A tyrosine on a β-strand marks the site this minibinder is modelled against, with an arginine and several leucines nearby. The target is a host attachment protein from Rhodobacterales, and the binder has 72 residues.

Target sequence: MKTLRTLYLLASEEDFRLLRTDEPQLKVLAHRKADDFADVAYRYPSEQSHNHGGPGAPGFDTGATANKTEQERIRFARHIVETLQDEWSTGNHDRIVIAAGPKLLGQLRDEMPAGLHAHVAAELHKDLMKIPLHDLSAHFADVSVSATGP

Starting binder: SMDYAEDIIRDLIALLRSELEEEGNADEEELERIYRALRRAAREAAAKGEDYVDVRLGGGSVRIRLREPEDQ

Predicted structure:
């Protein structure tokens, strides 16, 4: 019997986990938080504020604040994809399953090389990291099947 | 094929179970209902010759590949 090894990515705007099958459960391979990456939050002033007045004096920060959240998502997604790619390359996995909210999932697809994306077998468009896990069954209790492509 | 899709669905259920067990709140009846819903949708889409199925589950959605990639 061929046992396929699935690499799982659970990602939110604030952290991500990589897991693999380790019967009867899943084994955490990596768990990283966006806040653990200094270069995501504020290490690149040109991306955050364009370095308008040097450190600590951002001059005209209103536009930079709006771009900050988008830039943080892009930068975090790159770290997630880099971590995923590294694990894919070294861990002898057969397929990928991703769970993330729609905006982050879209960004992850944009960052993934086509060769890596080709191994994604399923996407769960739901930020499991935002929902208290004891409430997940309530979210799935009202399961309804819609036609594809609503 | 449905064998491929069913394996992927089991992977999704394993992921959900793992998250629920971390909080000590795994509910196998809910997981079984989710499994059956995903399997039913995958069978309907596969019968139509679709390569993917999109399923809405409460406040989220799931996309499942129904065919193994052939040239990768």
């Amino acid at each position: 019997m061929k046992t396929l090894r699935t690499l799982y990515l659970l990602a939110s705007e604030e952290d991500f986990r990589l897991l693999r099958t380790d019967e009867p459960q899943l084994k955490v391979l990596a768990h990283r938080k966006a806040d653990d990456f200094a270069d995501v939050a504020y290490r690149y002033p040109s991306e955050q504020s364009h370095n308008h007045g040097g450190p600590g004096a951002p001059g005209f920060d209103t536009g930079a604040t709006a771009n900050k959240t988008e830039q943080e998502r892009i930068r975090f997604a790159r770290h997630i994809v880099e971590t995923l790619q590294d694990e894919w390359s070294t861990g002898n996995h057969d397929r990928i399953v991703i769970a993330a909210g729609p905006k982050l999932l879209g960004q992850l697809r944009d960052e993934m090389p086509a060769g890596l994306h080709a191994h994604v077998a399923a996407e769960l468009h739901k930020d499991l990291m935002k929902i208290p896990l004891h409430d997940l069954s309530a979210h799935f209790a009202d399961v309804s099947v819609s036609a594809t492509g609503p | 094929s449905m064998d491929y899709a069913e394996d992927i669905i089991r992977d999704l259920i394993a992921l959900l179970r793992s998250e629920l067990e971390e909080e000590g709140n795994a509910d196998e009846e809910e997981l079984e209902r989710i499994y059956r819903a995903l399997r039913r949708a995958a069978r309907e889409a596969a019968a139509k010759g679709e390569d993917y199925v999109d399923v809405r589950l409460g406040g989220g959605s799931v996309r499942i590949r129904l065919r193994e990639p052939e040239d990768q």

All structures and outcomes here are computed predictions, and none is a laboratory measurement.

At the start, the binder's first helix places D11 and L15 against that tyrosine, target Y8, while its second strand pairs with the backbone of target A121, E123 and H125. Each trial mutates the best binder so far, called the baseline.

## Trial 1: L15G/E19Y/Q72H

L15G/E19Y/Q72H is expected to reduce affinity sharply. In the baseline, L15 rests on target Y8 and L10, E19 forms a salt bridge with target R17, and Q72 has no lasting contact. Glycine removes a hydrophobic side chain and tyrosine removes a charge. Either could matter, but the variant cannot be placed reliably on the target.

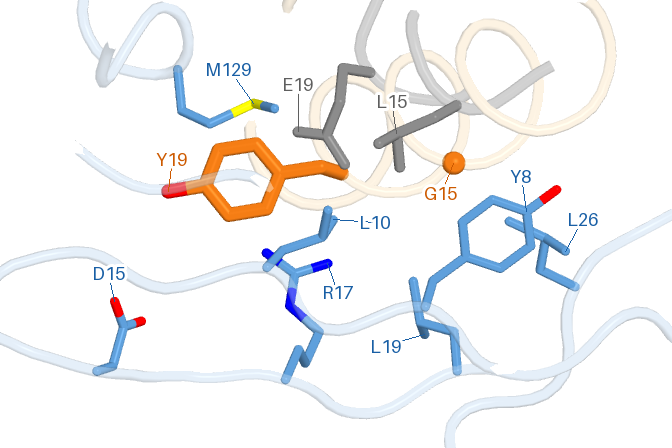
L15G and E19Y near target Y8, L10 and R17, with old side chains gray, new ones orange and target residues blue. These views use one predicted model apiece and draw its polar contacts as dashes; the discussion ignores those that don't recur across predictions.

## Trial 2: I8L/L16P/E23P

With I8L/L16P/E23P, predicted affinity decreases. All three original residues touch the target from the first helix, with L16 against target L128 and F140. The variant's placement is uncertain, but proline lacks the backbone NH that a helix needs, so two prolines may distort this one.

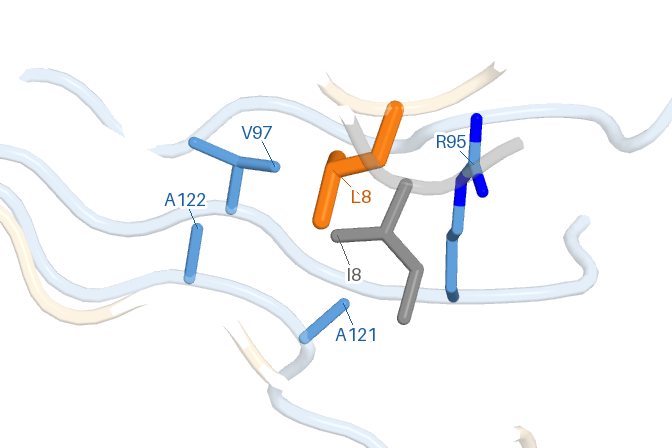
I8L beside target R95, V97, A121 and A122.

## Trial 3: D7S/A14I

D7S/A14I scores above the starting design and becomes the baseline. Where D7 only grazes target R95, serine hydrogen-bonds to it. The larger isoleucine at position 14 turns a glancing contact with target L26 into proper packing. Both changes plausibly help, and this trial cannot separate them.

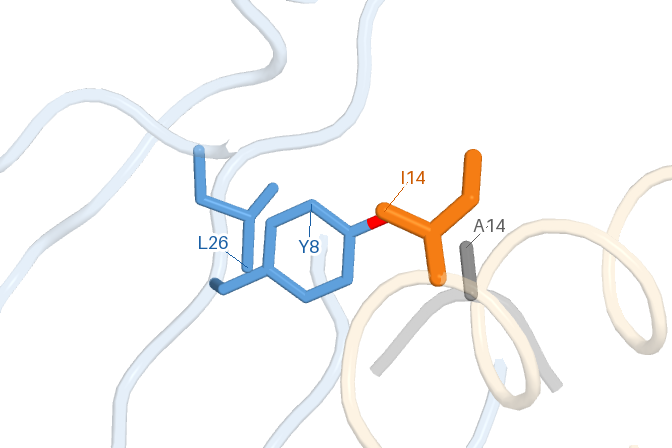
A14I with target Y8 and L26.

## Trial 4: I8V/G59Q

I8V/G59Q is expected to enhance affinity, and both mutations are carried forward. Valine, one carbon smaller, stays against target A121 but gives up packing with target R95, while Q59 sits in a loop with no consistent target partner. A smaller residue at position 8 may let the helix settle better, though the contacts do not explain the gain.

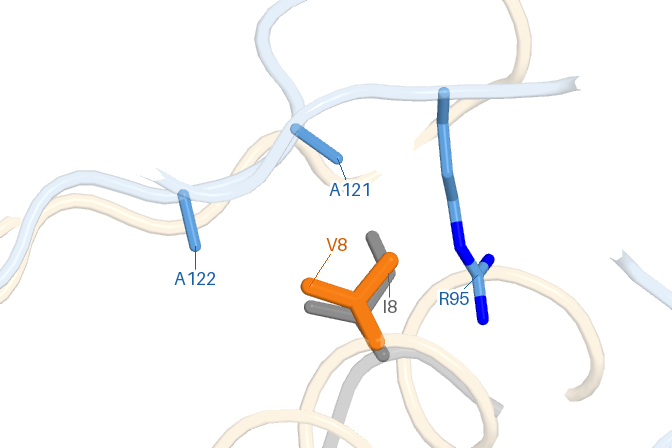
I8V next to target R95, A121 and A122.

## Trial 5: L15G/V55M

L15G/V55M scores far below the baseline. Leucine's packing against target Y8 and L10 all but disappears, and position 55 has no stable target contact in either form. Glycine probably leaves a gap and loosens the helix, although methionine could also disturb the binder's own fold.

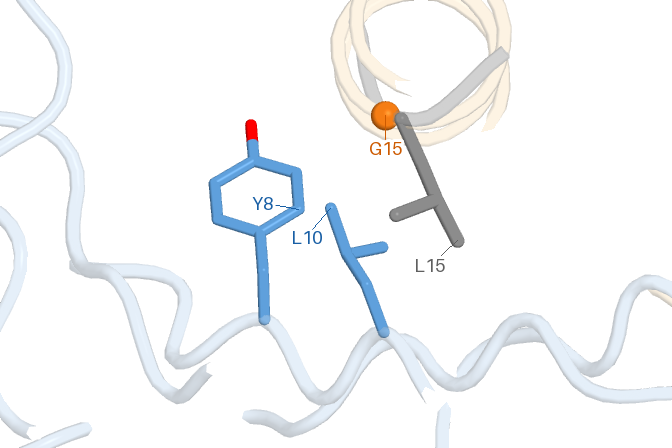
L15G by target Y8 and L10, with the old binder laid onto the new pose.

## Trial 6: V8N/L15V

V8N/L15V is much less likely to bind, by the model. N8 adds a hydrogen bond to target R95, and V15 keeps target Y8 while exchanging target L10 for L124 and L128. Elsewhere, binder Y4 and I14 lose packing contacts. Asparagine and valine are both mediocre helix formers, which may outweigh the new interactions.

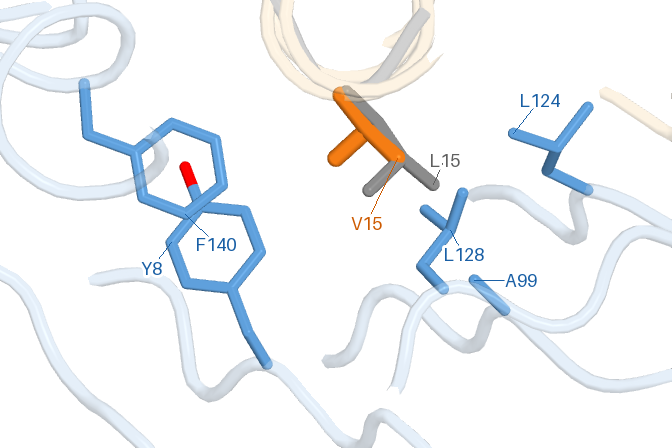
L15V among target Y8, L124, L128 and F140, with the old binder superposed on the new pose.

## Trial 7: V8L/L12H

V8L/L12H brings a large decrease in predicted affinity. L8 reaches target R95 as well as A121, and position 12 moves from target A122 to L124. The binder shifts, losing hydrogen bonds from S7 to target R95 and from D11 to target T6. Extra bulk and a polar ring may fit poorly against this mostly nonpolar patch.

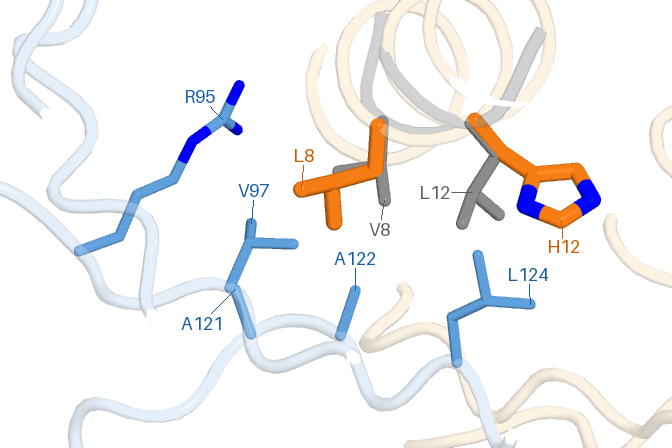
V8L and L12H overlaid in the new pose near target R95, A121, A122 and L124.

## Trial 8: S7D/V8I

S7D/V8I, which restores two starting residues, scores far below the baseline. Aspartate forfeits serine's hydrogen bonds to target R95, while isoleucine touches target A121 as valine does. Because binder I14 and Q59 remain, the result suggests that S7, V8 or both contribute to the earlier gains. An acid near an arginine does not guarantee a salt bridge.

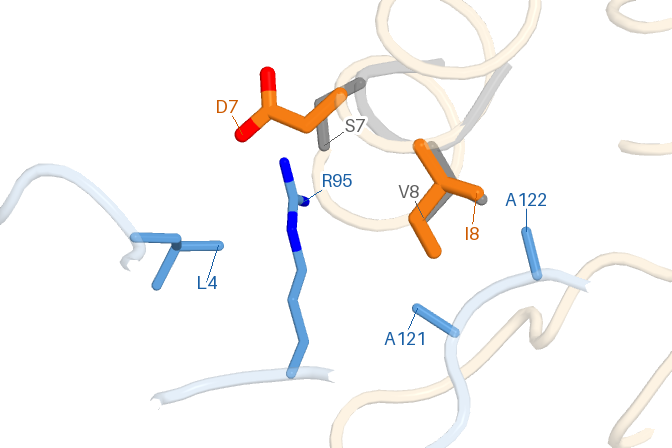
S7D and V8I overlaid in the new pose beside target L4, R95 and A121.

## Trial 9: Y4R/L15F/E19Y

Y4R/L15F/E19Y is expected to reduce affinity. R4 trades packing on target L4 for a backbone hydrogen bond with target R95. In a shifted pose, F15 reaches more target leucines, and Y19 lies against target K126, L128 and I131 in place of the salt bridge to target R17. The added packing apparently fails to repay those losses.

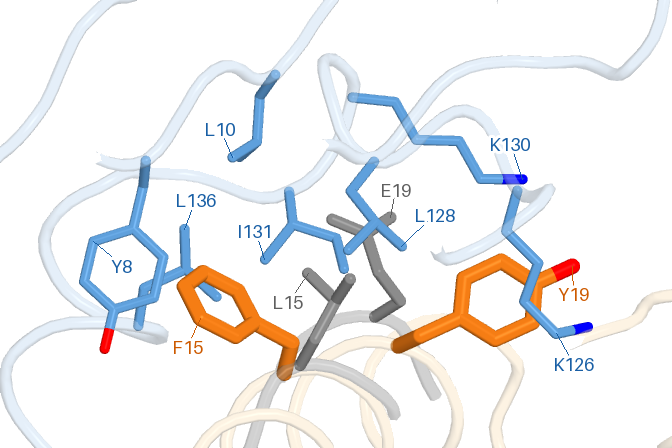
L15F and E19Y overlaid in the new pose with target Y8, K126, L128 and I131.

## Trial 10: R10Q/E19D

R10Q/E19D leaves predicted affinity about the same, so the baseline stands. Position 10 has no regular partner before or after. The binder shifts, and the acid at position 19 swaps its salt bridge with target R17 for bridges to target K126 and K130. Contacts lost by binder S7 and D11 may offset these.

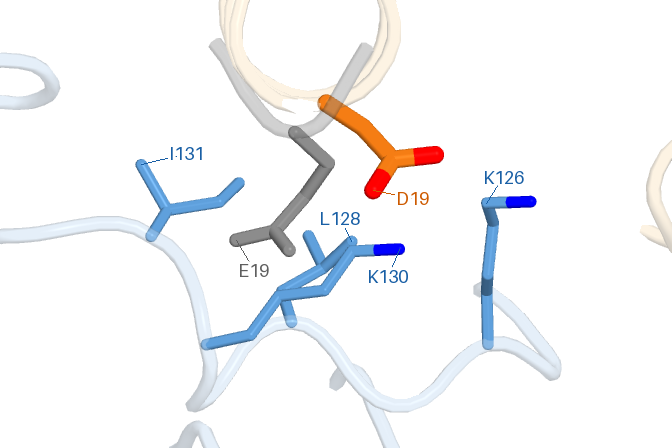
E19D overlaid in the new pose near target K126, L128 and K130.

## Trial 11: L20V/V55A/S61E

L20V/V55A/S61E scores level with the baseline and is not kept. The pose shifts, V20 lacks leucine's contact with target L133, and position 55 stays out of the interface. E61 retains the backbone hydrogen bond to target H125 and adds packing there. Strands pair through their main chains, which may explain the tolerance at position 61.

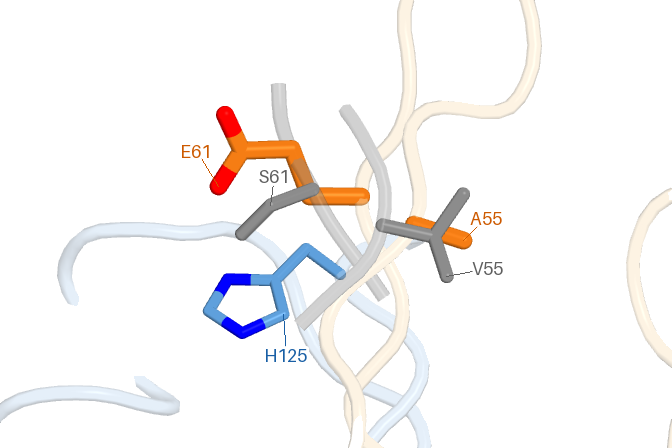
S61E and V55A overlaid in the new pose, with target H125.

## Trial 12: L16I/E19D/E22R

With L16I/E19D/E22R, predicted affinity increases, making this the new baseline. D19 forms a salt bridge with target K126, and position 22, previously unengaged, now lies against target K130 and I131. Position 16 remains marginal. As the binder shifts, its I14 leaves target L26 for H139 and F140, whose rings suit a hydrophobic partner. E19D brings no gain alongside R10Q in trial 10, so R22, I16 or the combination probably matters.

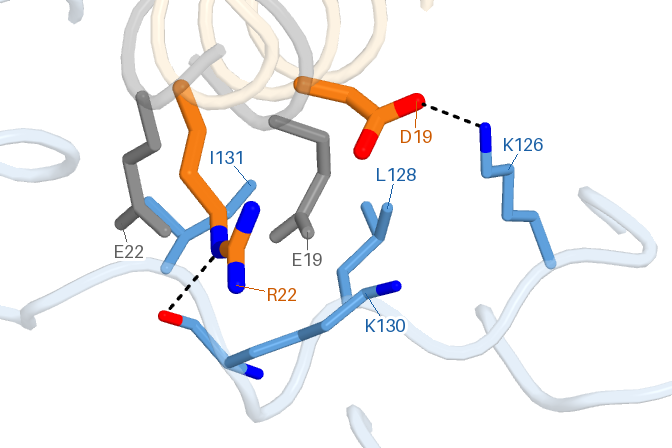
E19D and E22R overlaid in the new pose by target K126, K130 and I131.

## Trial 13: I14E/R63K

The model makes I14E/R63K less likely to bind. K63 reproduces arginine's contacts, including the backbone pairing with target E123. E14 loses target H139 and holds a charge against nonpolar target F140 and V143. The cost of drawing a carboxylate out of water makes I14E the likelier cause.

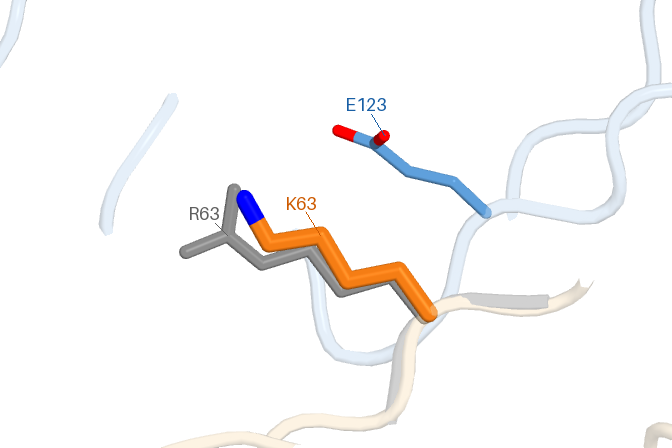
R63K alongside target E123.

## Trial 14: E32Q/A37K

E32Q/A37K has little effect on predicted affinity and is set aside. Both positions lie in the binder's second helix and have no persistent target contact in the baseline. Q32 now merely brushes target V145 and T148, and K37 finds no partner, consistent with a peripheral role for both.

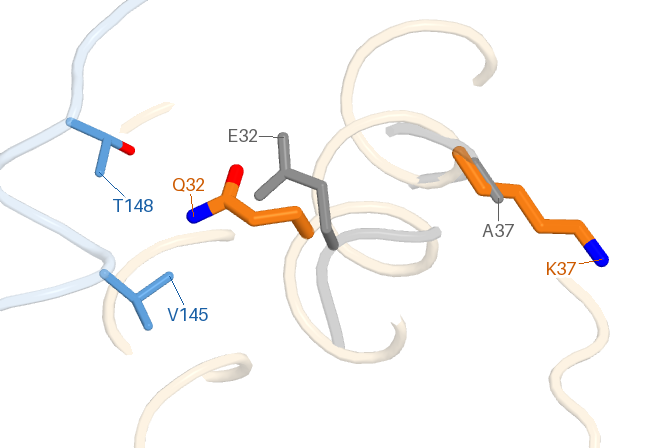
E32Q and A37K, with target V145 and T148.

## Trial 15: L15V/E23Q/R65I

L15V/E23Q/R65I scores below the baseline. The shorter V15 no longer reaches target F140, and neutral Q23 cannot keep glutamate's salt bridge to target K126. I65 preserves both the backbone bond and the packing with target A121, so the two helix mutations are the more plausible culprits.

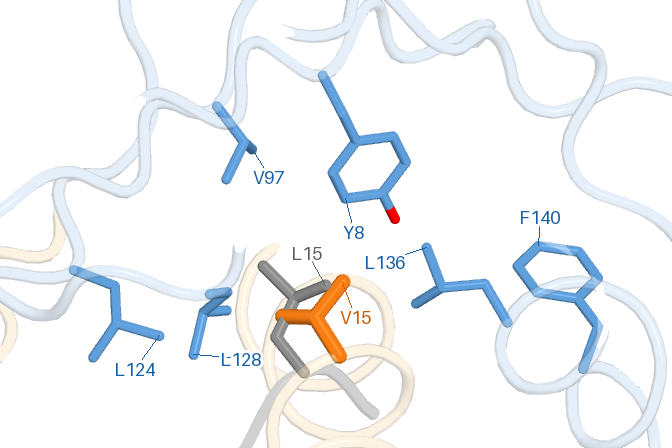
L15V amid target Y8, L128 and F140.

## Trial 16: R10A/L15R

R10A/L15R is expected to reduce affinity greatly. R10 has no settled target contact in the baseline, whereas L15 nestles among target Y8, L128 and F140. The variant yields no trustworthy pose, but forcing a charged arginine into that hydrophobic cluster is a likely explanation.

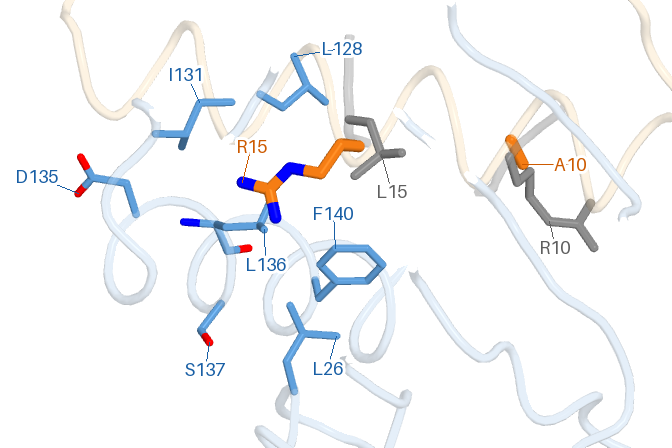
L15R and R10A laid onto the earlier pose, with target L128, L136 and F140.

## Trial 17: I16A/R63Y

For I16A/R63Y, predicted affinity decreases steeply. A16 loses a faint contact with target L124. Y63 keeps the backbone bond to target E123 and even removes a positive charge from beside target R109. These contacts do not account for so large a drop; altered packing within the binder is one possibility.

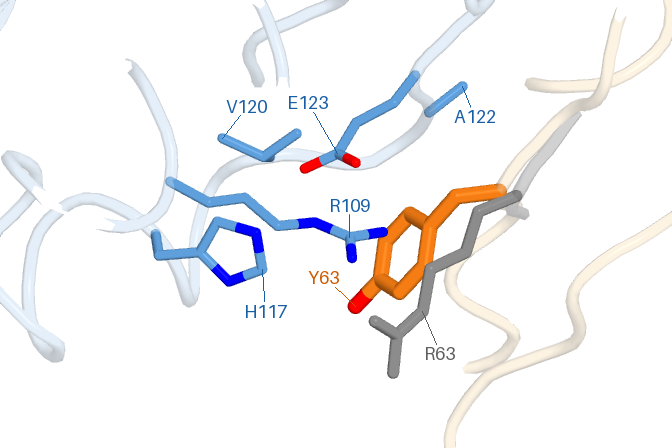
R63Y near target R109, A122 and E123.

## Trial 18: E21R/E28P

E21R/E28P is about as likely to bind as the baseline, by the model, and is not adopted. R21 loses glutamate's hydrogen bond and packing with target H139, while position 28 remains outside the interface. Binder R17 gains a hydrogen bond to the backbone of that histidine, which may compensate.

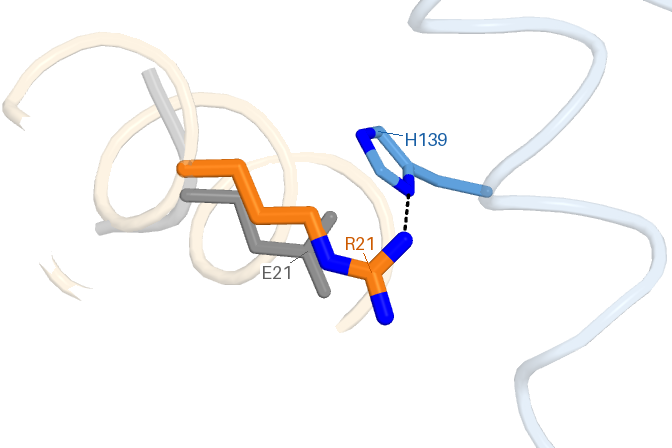
E21R with target H139.

## Trial 19: L12I/L15F/S61R

L12I/L15F/S61R scores on a par with the baseline, which is retained. I12 adds contact with target L124, F15 extends to target L10, L124 and L136, and R61 keeps the pairing with target H125. Meanwhile, binder S7 and D11 each lose a hydrogen bond. The hydrophobic cluster seems able to accept phenylalanine, but more contacts bring no net gain here.

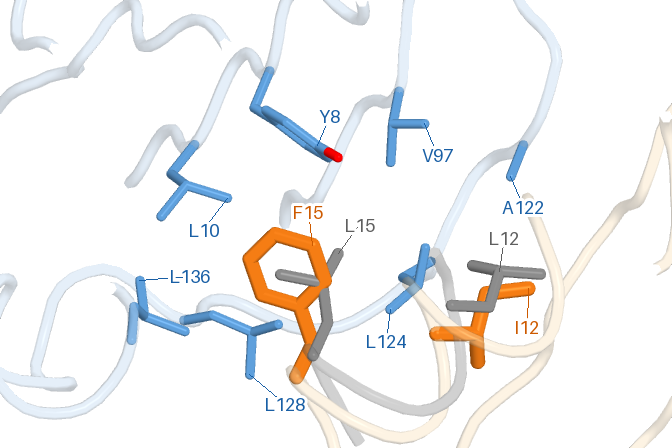
L12I and L15F among target Y8, L10, A122, L124 and L136.

## The resulting design

The best design is the one from trial 12. It carries D7S/I8V/A14I/L16I/E19D/E22R/G59Q and scores far above the start.

Final binder: SMDYAESVIRDLIILIRSDLEREGNADEEELERIYRALRRAAREAAAKGEDYVDVRLGQGSVRIRLREPEDQ

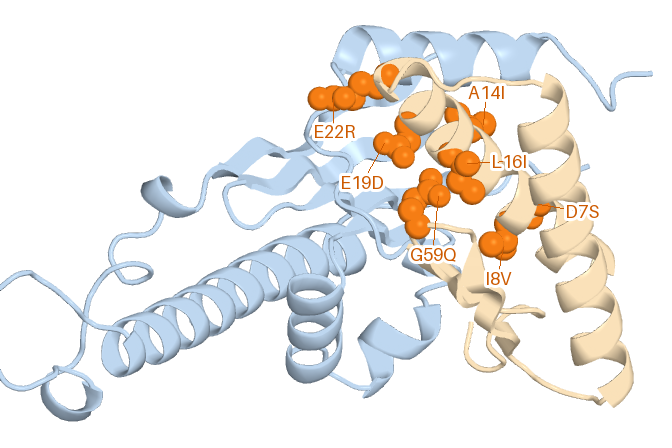
The final complex, with the target pale blue, the binder pale orange and side chains that differ from the start as orange spheres.

## What this target wants

The predictions favor a helix with a hydrophobic center: leucine at binder position 15 against target Y8, L128 and F140, isoleucine at 14 against target H139, F140 and V143, and a nonpolar residue at 12 over target A122.

Polar contacts flank that center. At one end, the compact pair S7 and V8 sits by target R95 and A121, while binder D11, never mutated here, bonds to target T6, Y8 and R95. At the other, acids at binder positions 19 and 23 pair with target K126, and the long side chain of binder R22 lies along target K130 and I131. Binder positions 61, 63 and 65 hold on through backbone pairing, with 61 accepting either charge.

The predictions disfavor designs with glycine, valine or arginine at 15, an acid at 14, residues larger or more polar than valine at 8, prolines in the first helix, or the I16A/R63Y pair. Since every trial combines mutations, these preferences for individual positions remain inferences.